Researcher: What is the target, and where does the binder sit?

Modeller: It is a Eubacteriales transcriptional regulator containing an XRE-family helix-turn-helix domain. The site is mostly helical, with a few loop residues, and mixes charged side chains with small uncharged ones.

Researcher: The target sequence is: MKMNKVMFGKRLKETRKLRNITSNKLAELCEIEPSFVRQIESAAKYPSIPVFVKLCNALGVSPEYLLKDSLKEIDEPDNLKSLYNKLKNLSPNEIELAKDIVEDILKHRQRDL

The starting design, a 69-residue minibinder, is: MSRAERLNELLDEVQDLFYYVQLARQRGDPARARRHLEEALRVAREALEVDPSNSYAKMVVAEYERMLS

This is the structural model for those sequences.
Amino acid sequence: MKMNKVMFGKRLKETRKLRNITSNKLAELCEIEPSFVRQIESAAKYPSIPVFVKLCNALGVSPEYLLKDSLKEIDEPDNLKSLYNKLKNLSPNEIELAKDIVEDILKHRQRDL
Amino acid sequence: MSRAERLNELLDEVQDLFYYVQLARQRGDPARARRHLEEALRVAREALEVDPSNSYAKMVVAEYERMLS
Repeated sequence: MKMNKVMFGKRLKETRKLRNITSNKLAELCEIEPSFVRQIESAAKYPSIPVFVKLCNALGVSPEYLLKDSLKEIDEPDNLKSLYNKLKNLSPNEIELAKDIVEDILKHRQRDL
Repeated sequence: MSRAERLNELLDEVQDLFYYVQLARQRGDPARARRHLEEALRVAREALEVDPSNSYAKMVVAEYERMLS
């Protein structure tokens, strides 16, 4: 737990700076206080799950990227791991098609929920 | 540099110093943690002098003073 908070805060700050985004701008995009962004980055606090999702969306990164050295994530199903391995070997054209298919699935899921 | 730029640099420095406090605690080095905390408090007080209304500076000055008392 302690190691994960420190590593998470460091990666969050580095990612934000790479995107050339200020603490104030990130806080605005996530609908939180700028002081809370600084607390997360200094490892004083963890974000809630909703805030964590907003951080990922605002920075354009996956949850896995921000958690890379922090926590062991839940085990992925074997079929999901197999799918990821197949996707990473696709050509640029094949990736674009796969992206469109996934977006269509997500669009239908939002409509049914 | 502008007042706003100086404030932001001071707040970034406070943030970085407190990160090193937490890292030192994680590594079981309380002497290093205290040195970083003393420096963090000094910089936080400077930030509060630049902008007495800054909520982050007010919060961390109070907190770090308590931790060192």

Modeller: All the structures and binding outcomes here are computed predictions, not measurements.

Researcher: The binder's Asp16, on helix 1, forms a salt bridge with target Lys13. How is binding affected by Asp16Ser?

Modeller: Negatively, in the prediction, and no reliable pose emerges. Neutral serine cannot keep the charge pair, which probably explains the loss.

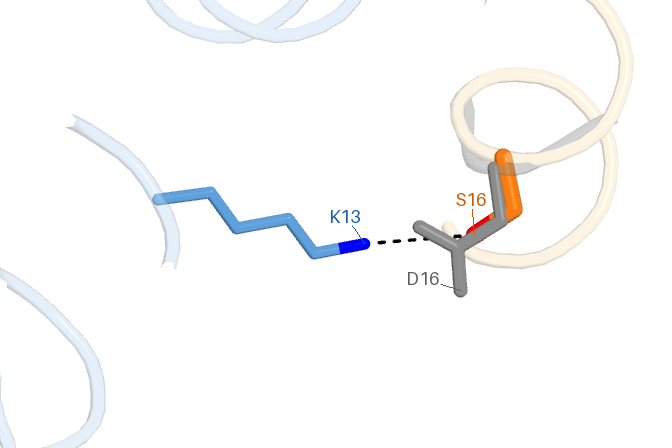
Asp16Ser beside target Lys13, with the old side chain gray, the new one orange and target residues blue. Only one of the repeated predictions is pictured each time, with dashes for its possible hydrogen bonds; a bond that most other predictions lack is treated as absent in the text.

Researcher: Phe18, on binder helix 1, rests against target Ser42 and Ala44. Is binding worse or better with Phe18Tyr?

Modeller: Predicted to be worse. Tyrosine touches the same residues, so the contacts don't explain the drop.

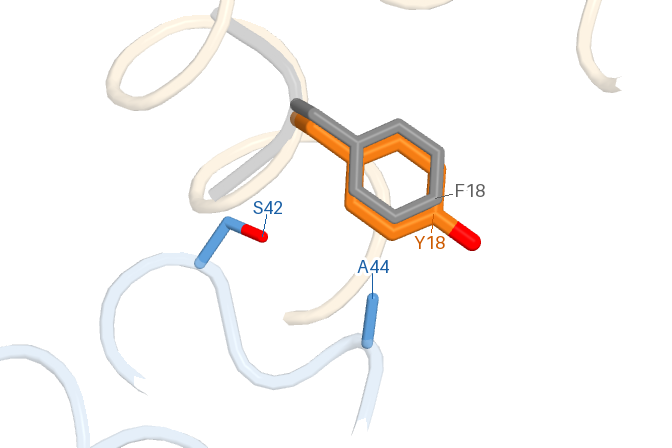
Phe18Tyr with target Ser42 and Ala44.

Researcher: Met59, on binder helix 3, lies against target Gln39. Should we consider Met59Asn a downgrade?

Modeller: Yes, a predicted downgrade, with an uncertain pose. Shorter, polar asparagine may be unable to reproduce methionine's packing.

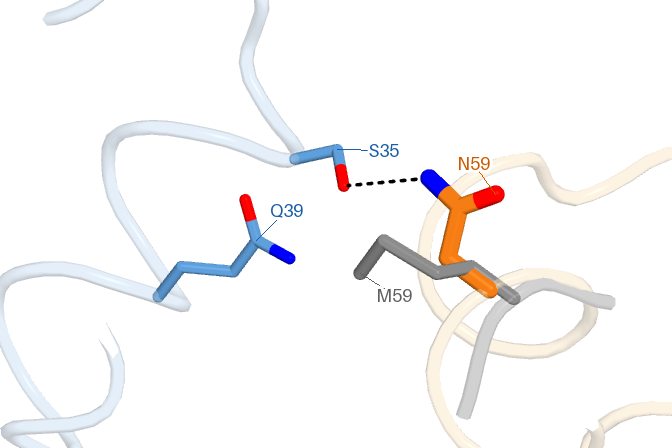
Met59Asn with target Ser35 and Gln39.

Researcher: Phe18Val removes the binder's ring from target Ser42 and Ala44. Is it worse than the starting design?

Modeller: No, it's predicted to be better, and becomes the best design so far. Valine touches only Ser42. Binder Tyr56 gains contact with target Gln39, while binder Gln15 loses Ser42 and binder Gln22 loses its hydrogen bond to the target's Ala43 backbone. Given tyrosine's result, a smaller side chain may let the helices settle more comfortably.

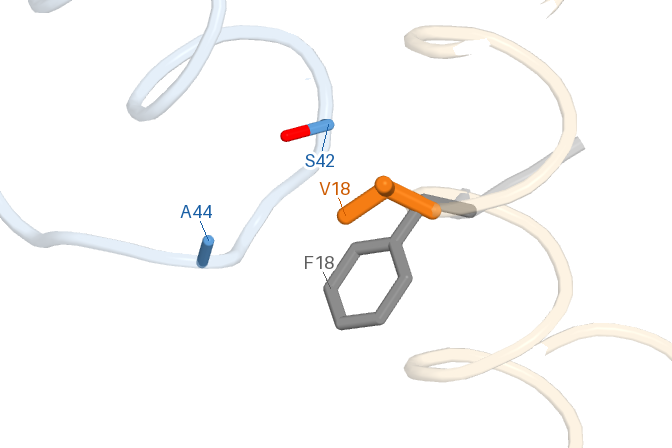
Phe18Val with target Ser42 and Ala44.

Researcher: Leu23, on binder helix 1, touches target Val6. With Val18 in place, how does Leu23Tyr affect binding?

Modeller: Negatively, as modelled. Tyrosine still meets Val6, so the contacts offer no clear cause.

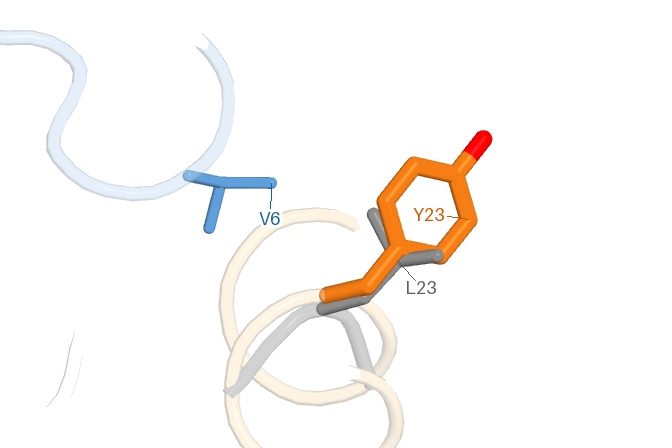
Leu23Tyr with target Val6.

Researcher: Gln15, on binder helix 1, hydrogen-bonds to target Arg38 and Glu41 and leans on that arginine. Is binding worse or better with Gln15Asp?

Modeller: Far worse, the prediction says, with no dependable pose. Aspartate is shorter, cannot donate a side-chain hydrogen bond and may repel Glu41.

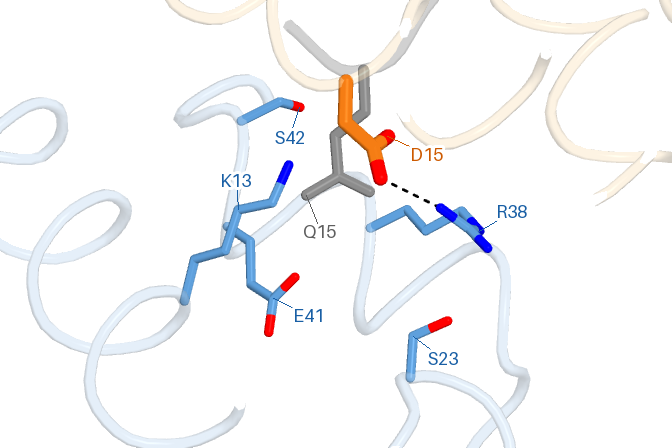
Gln15Asp with target Lys13, Arg38, Glu41 and Ser42.

Researcher: Tyr19, on binder helix 1, lies across target Val6, Lys10 and Ser42. Is Tyr19Lys a downgrade from the best design so far?

Modeller: Yes, a large predicted downgrade. The binder cannot be placed confidently. Lysine probably sacrifices the ring's broad packing while bringing positive charge near Lys10.

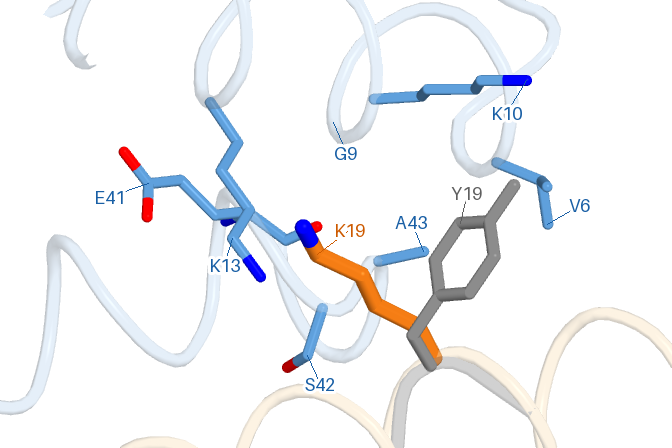
Tyr19Lys laid onto the earlier design's pose, near target Val6, Lys10 and Ser42.

Researcher: Tyr56, on binder helix 3, covers target Ser35, Arg38 and Gln39. Is the Tyr56Asn variant worse at binding?

Modeller: Yes, it's expected to be far worse, and its pose is unresolved. Asparagine is probably too small to span that patch.

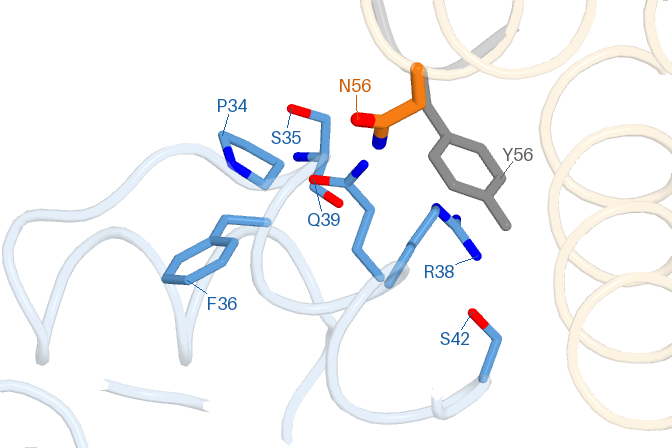
Tyr56Asn laid onto the earlier pose, near target Ser35, Arg38 and Gln39.

Researcher: Asp12, on binder helix 1, makes a salt bridge with target Arg38. How is binding affected by Asp12Leu?

Modeller: Very negatively, by prediction, leaving no trustworthy pose. The likely cost is replacing a complementary charge with a nonpolar group.

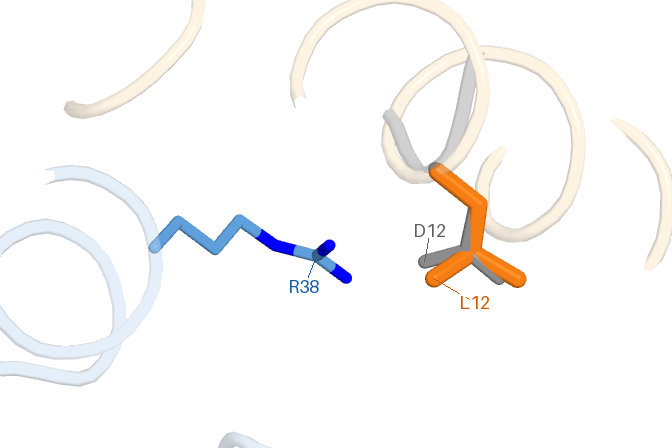
Asp12Leu laid onto the earlier pose, beside target Arg38.

Researcher: Tyr56Gln puts a longer amide than asparagine where the binder's ring meets target Ser35, Arg38 and Gln39. Worse or better than the best design so far?

Modeller: Computed to be far worse, again without a settled pose. Neither amide replaces tyrosine, suggesting that its broad, flat surface matters.

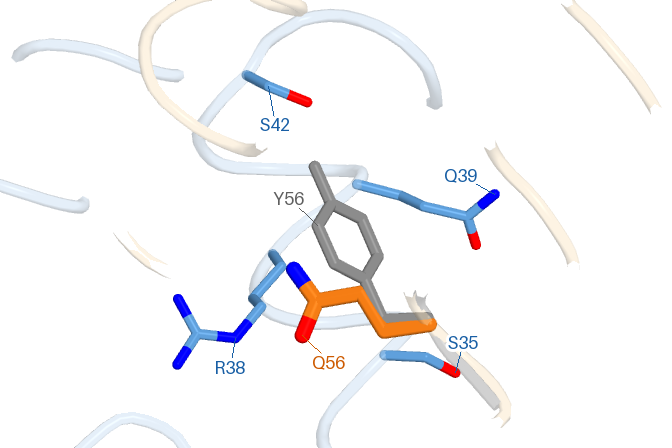
Tyr56Gln laid onto the earlier pose, near target Ser35, Arg38 and Gln39.

Researcher: Gln15Arg replaces the binder's hydrogen-bonding partner for target Arg38 and Glu41. Should that count as a downgrade?

Modeller: Yes, a severe one in the prediction, with no reliable placement. Arginine may crowd the site and be repelled by target Lys13 and Arg38.

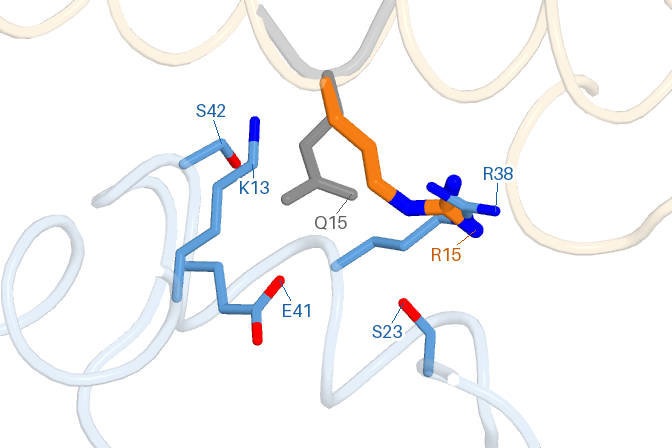
Gln15Arg laid onto the earlier pose, near target Lys13, Arg38 and Glu41.

Researcher: Tyr19Trp enlarges the binder's ring over target Val6, Lys10 and Ser42. Does this variant bind worse?

Modeller: No, it's predicted to bind better, and is carried forward with Val18. Tryptophan keeps those contacts and hydrogen-bonds to the Val6 backbone. Binder Asp12 gains a salt bridge with target Lys17, and binder Gln15 now touches target Lys13 and Ser42. The indole plausibly helps by combining aromatic packing, which lysine lacks, with a well-placed donor.

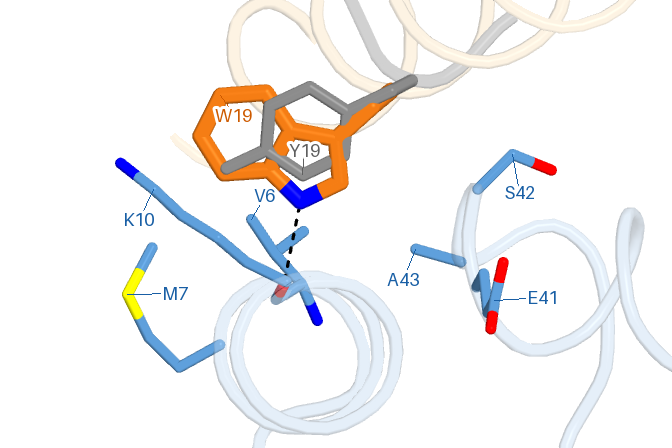
Tyr19Trp with target Val6, Lys10 and Ser42.

Researcher: Lys58, on binder helix 3, has no lasting contact with the target. How is binding affected by Lys58Gln?

Modeller: It isn't, really, as modelled, so Lys58 stays. Glutamine makes no consistent contact either, which is presumably why little changes.

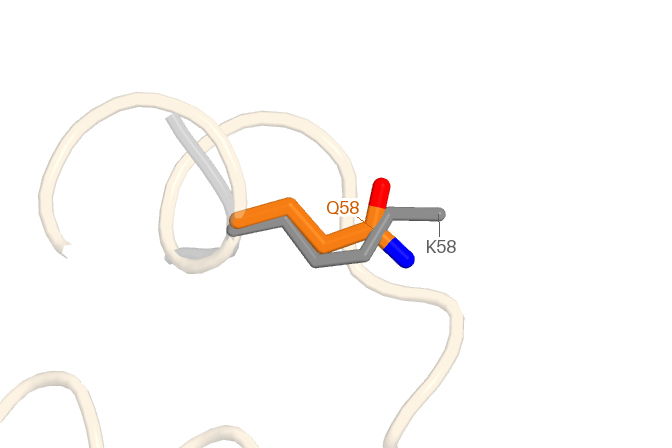
Lys58Gln, with no target residue close enough to be drawn.

Researcher: Leu11, on binder helix 1, sits against target Arg38. Is binding worse or better with Leu11Ile?

Modeller: Neither; predicted binding is about the same, and Leu11 stays. Isoleucine still touches Arg38. Binder Gln15 gains hydrogen bonds to target Lys13 and the Arg38 backbone but loses Ser42, and binder Tyr56 loses target Gln39. These shifts may cancel out.

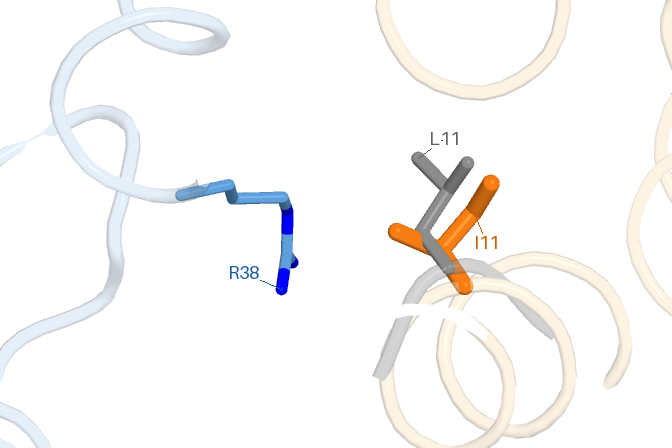
Leu11Ile with target Arg38.

Researcher: In the best design so far, Gln15 touches target Lys13, Arg38 and Ser42 and hydrogen-bonds to Arg38 and Glu41. Would Gln15Leu be a downgrade?

Modeller: Yes, a steep predicted downgrade, with no convincing pose. Leucine gives up the hydrogen bonds, and its forked end may fit too poorly to compensate.

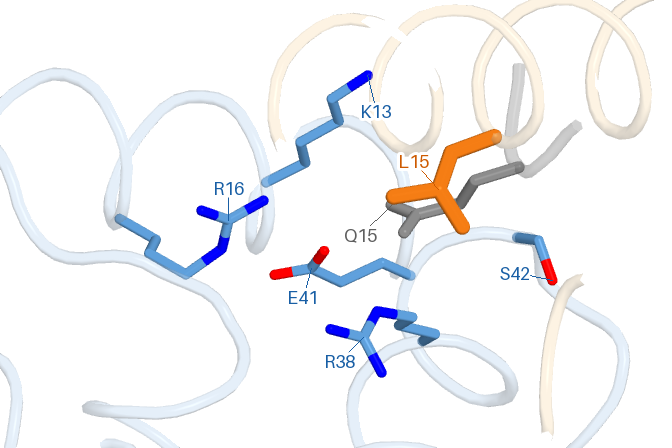
Gln15Leu with target Lys13, Arg38, Glu41 and Ser42.

Researcher: Gln15Tyr replaces that same glutamine, amid target Lys13, Arg38, Glu41 and Ser42, with a ring. Is this variant worse at binding?

Modeller: Yes, far worse by prediction, and its placement is uncertain. The rigid ring is probably too bulky.

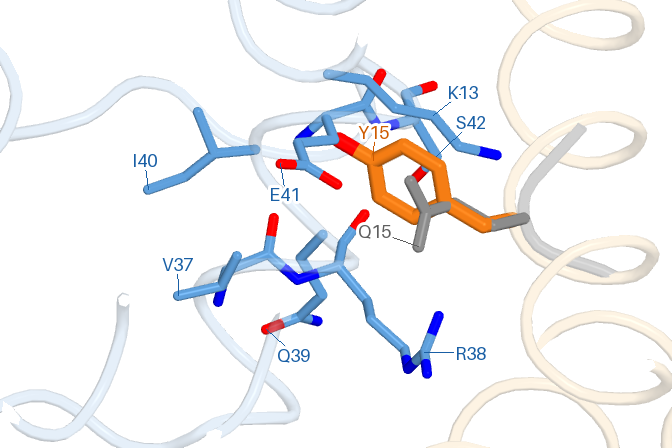
Gln15Tyr laid onto the earlier pose, near target Lys13, Arg38, Glu41 and Ser42.

Researcher: Gln15Val also removes the binder's amide that bonds to target Arg38 and Glu41. Is binding worse or better?

Modeller: Better, in the prediction, so Val15 joins Val18 and Trp19. Valine nestles against target Lys13, Arg38, Glu41 and Ser42. Binder Asp12 trades its salt bridge with Arg38 for bridges to target Lys13 and Arg16, plus a backbone hydrogen bond with Lys13. Compact, neutral valine, branching close to the backbone, may fit where leucine, tyrosine and arginine cannot, without aspartate's charge. That fit and the new pairings may outweigh glutamine's hydrogen bonds.

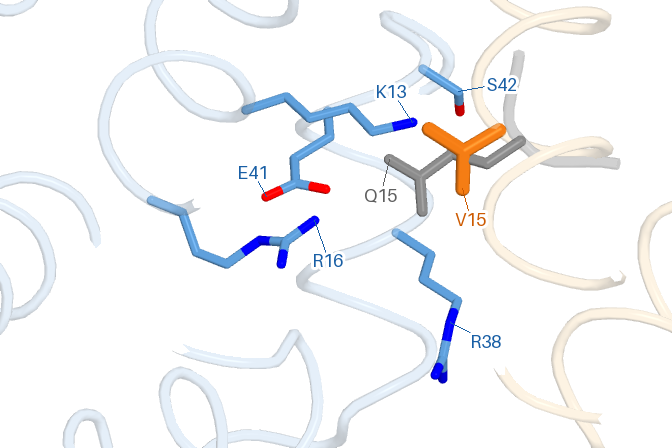
Gln15Val with target Lys13, Arg16, Arg38, Glu41 and Ser42.

Researcher: Asn8, on binder helix 1, now only grazes target Arg38. Should Asn8Gln be considered a downgrade?

Modeller: Yes, a large computed downgrade. Glutamine reaches target Thr22, and binder Asp12 adds packing against target Lys13. These contacts don't account for the loss.

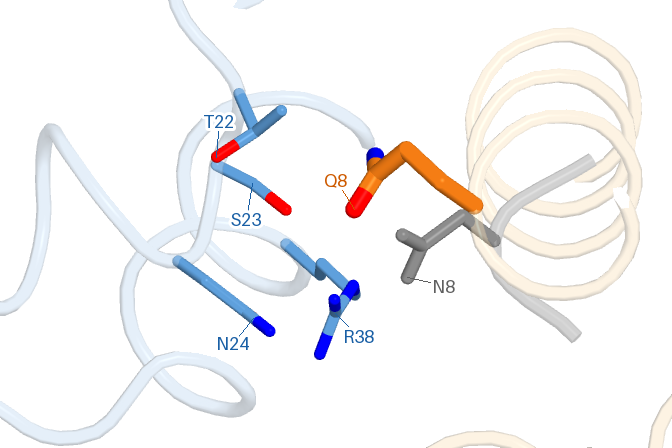
Asn8Gln with target Thr22, Ser23, Asn24 and Arg38.

Researcher: Which design is best overall?

Modeller: Gln15Val/Phe18Val/Tyr19Trp, which has a confidently modelled interface and is predicted to bind far better than the start. Its sequence is: MSRAERLNELLDEVVDLVWYVQLARQRGDPARARRHLEEALRVAREALEVDPSNSYAKMVVAEYERMLS

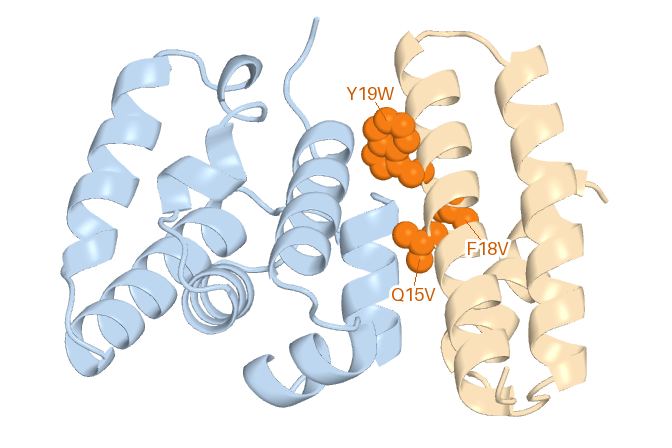
The final complex, with the target pale blue, the binder pale orange and the side chains that differ from the start as orange spheres.

Researcher: What does this target want from a binder?

Modeller: The predictions favor an interface carried mainly by binder helix 1. Aspartates at 12 and 16 pair with target Lys13, and Asp12 also reaches target Arg16 and Lys17. Compact valines suit binder positions 15 and 18, beside target Ser42, while tryptophan at 19 covers target Val6 and Lys10 and bonds to the backbone. Binder position 11 accepts leucine or isoleucine, and 23 prefers leucine to tyrosine. On helix 3, Tyr56 and Met59 supply packing around target Gln39.

The predictions argue against removing either aspartate's charge, replacing Tyr56 or Met59 with amides, or lengthening Asn8 to glutamine. They also disfavor aromatic bulk at 18, lysine at 19, and charged or larger hydrophobic substitutions at 15, where shape appears to matter as much as polarity.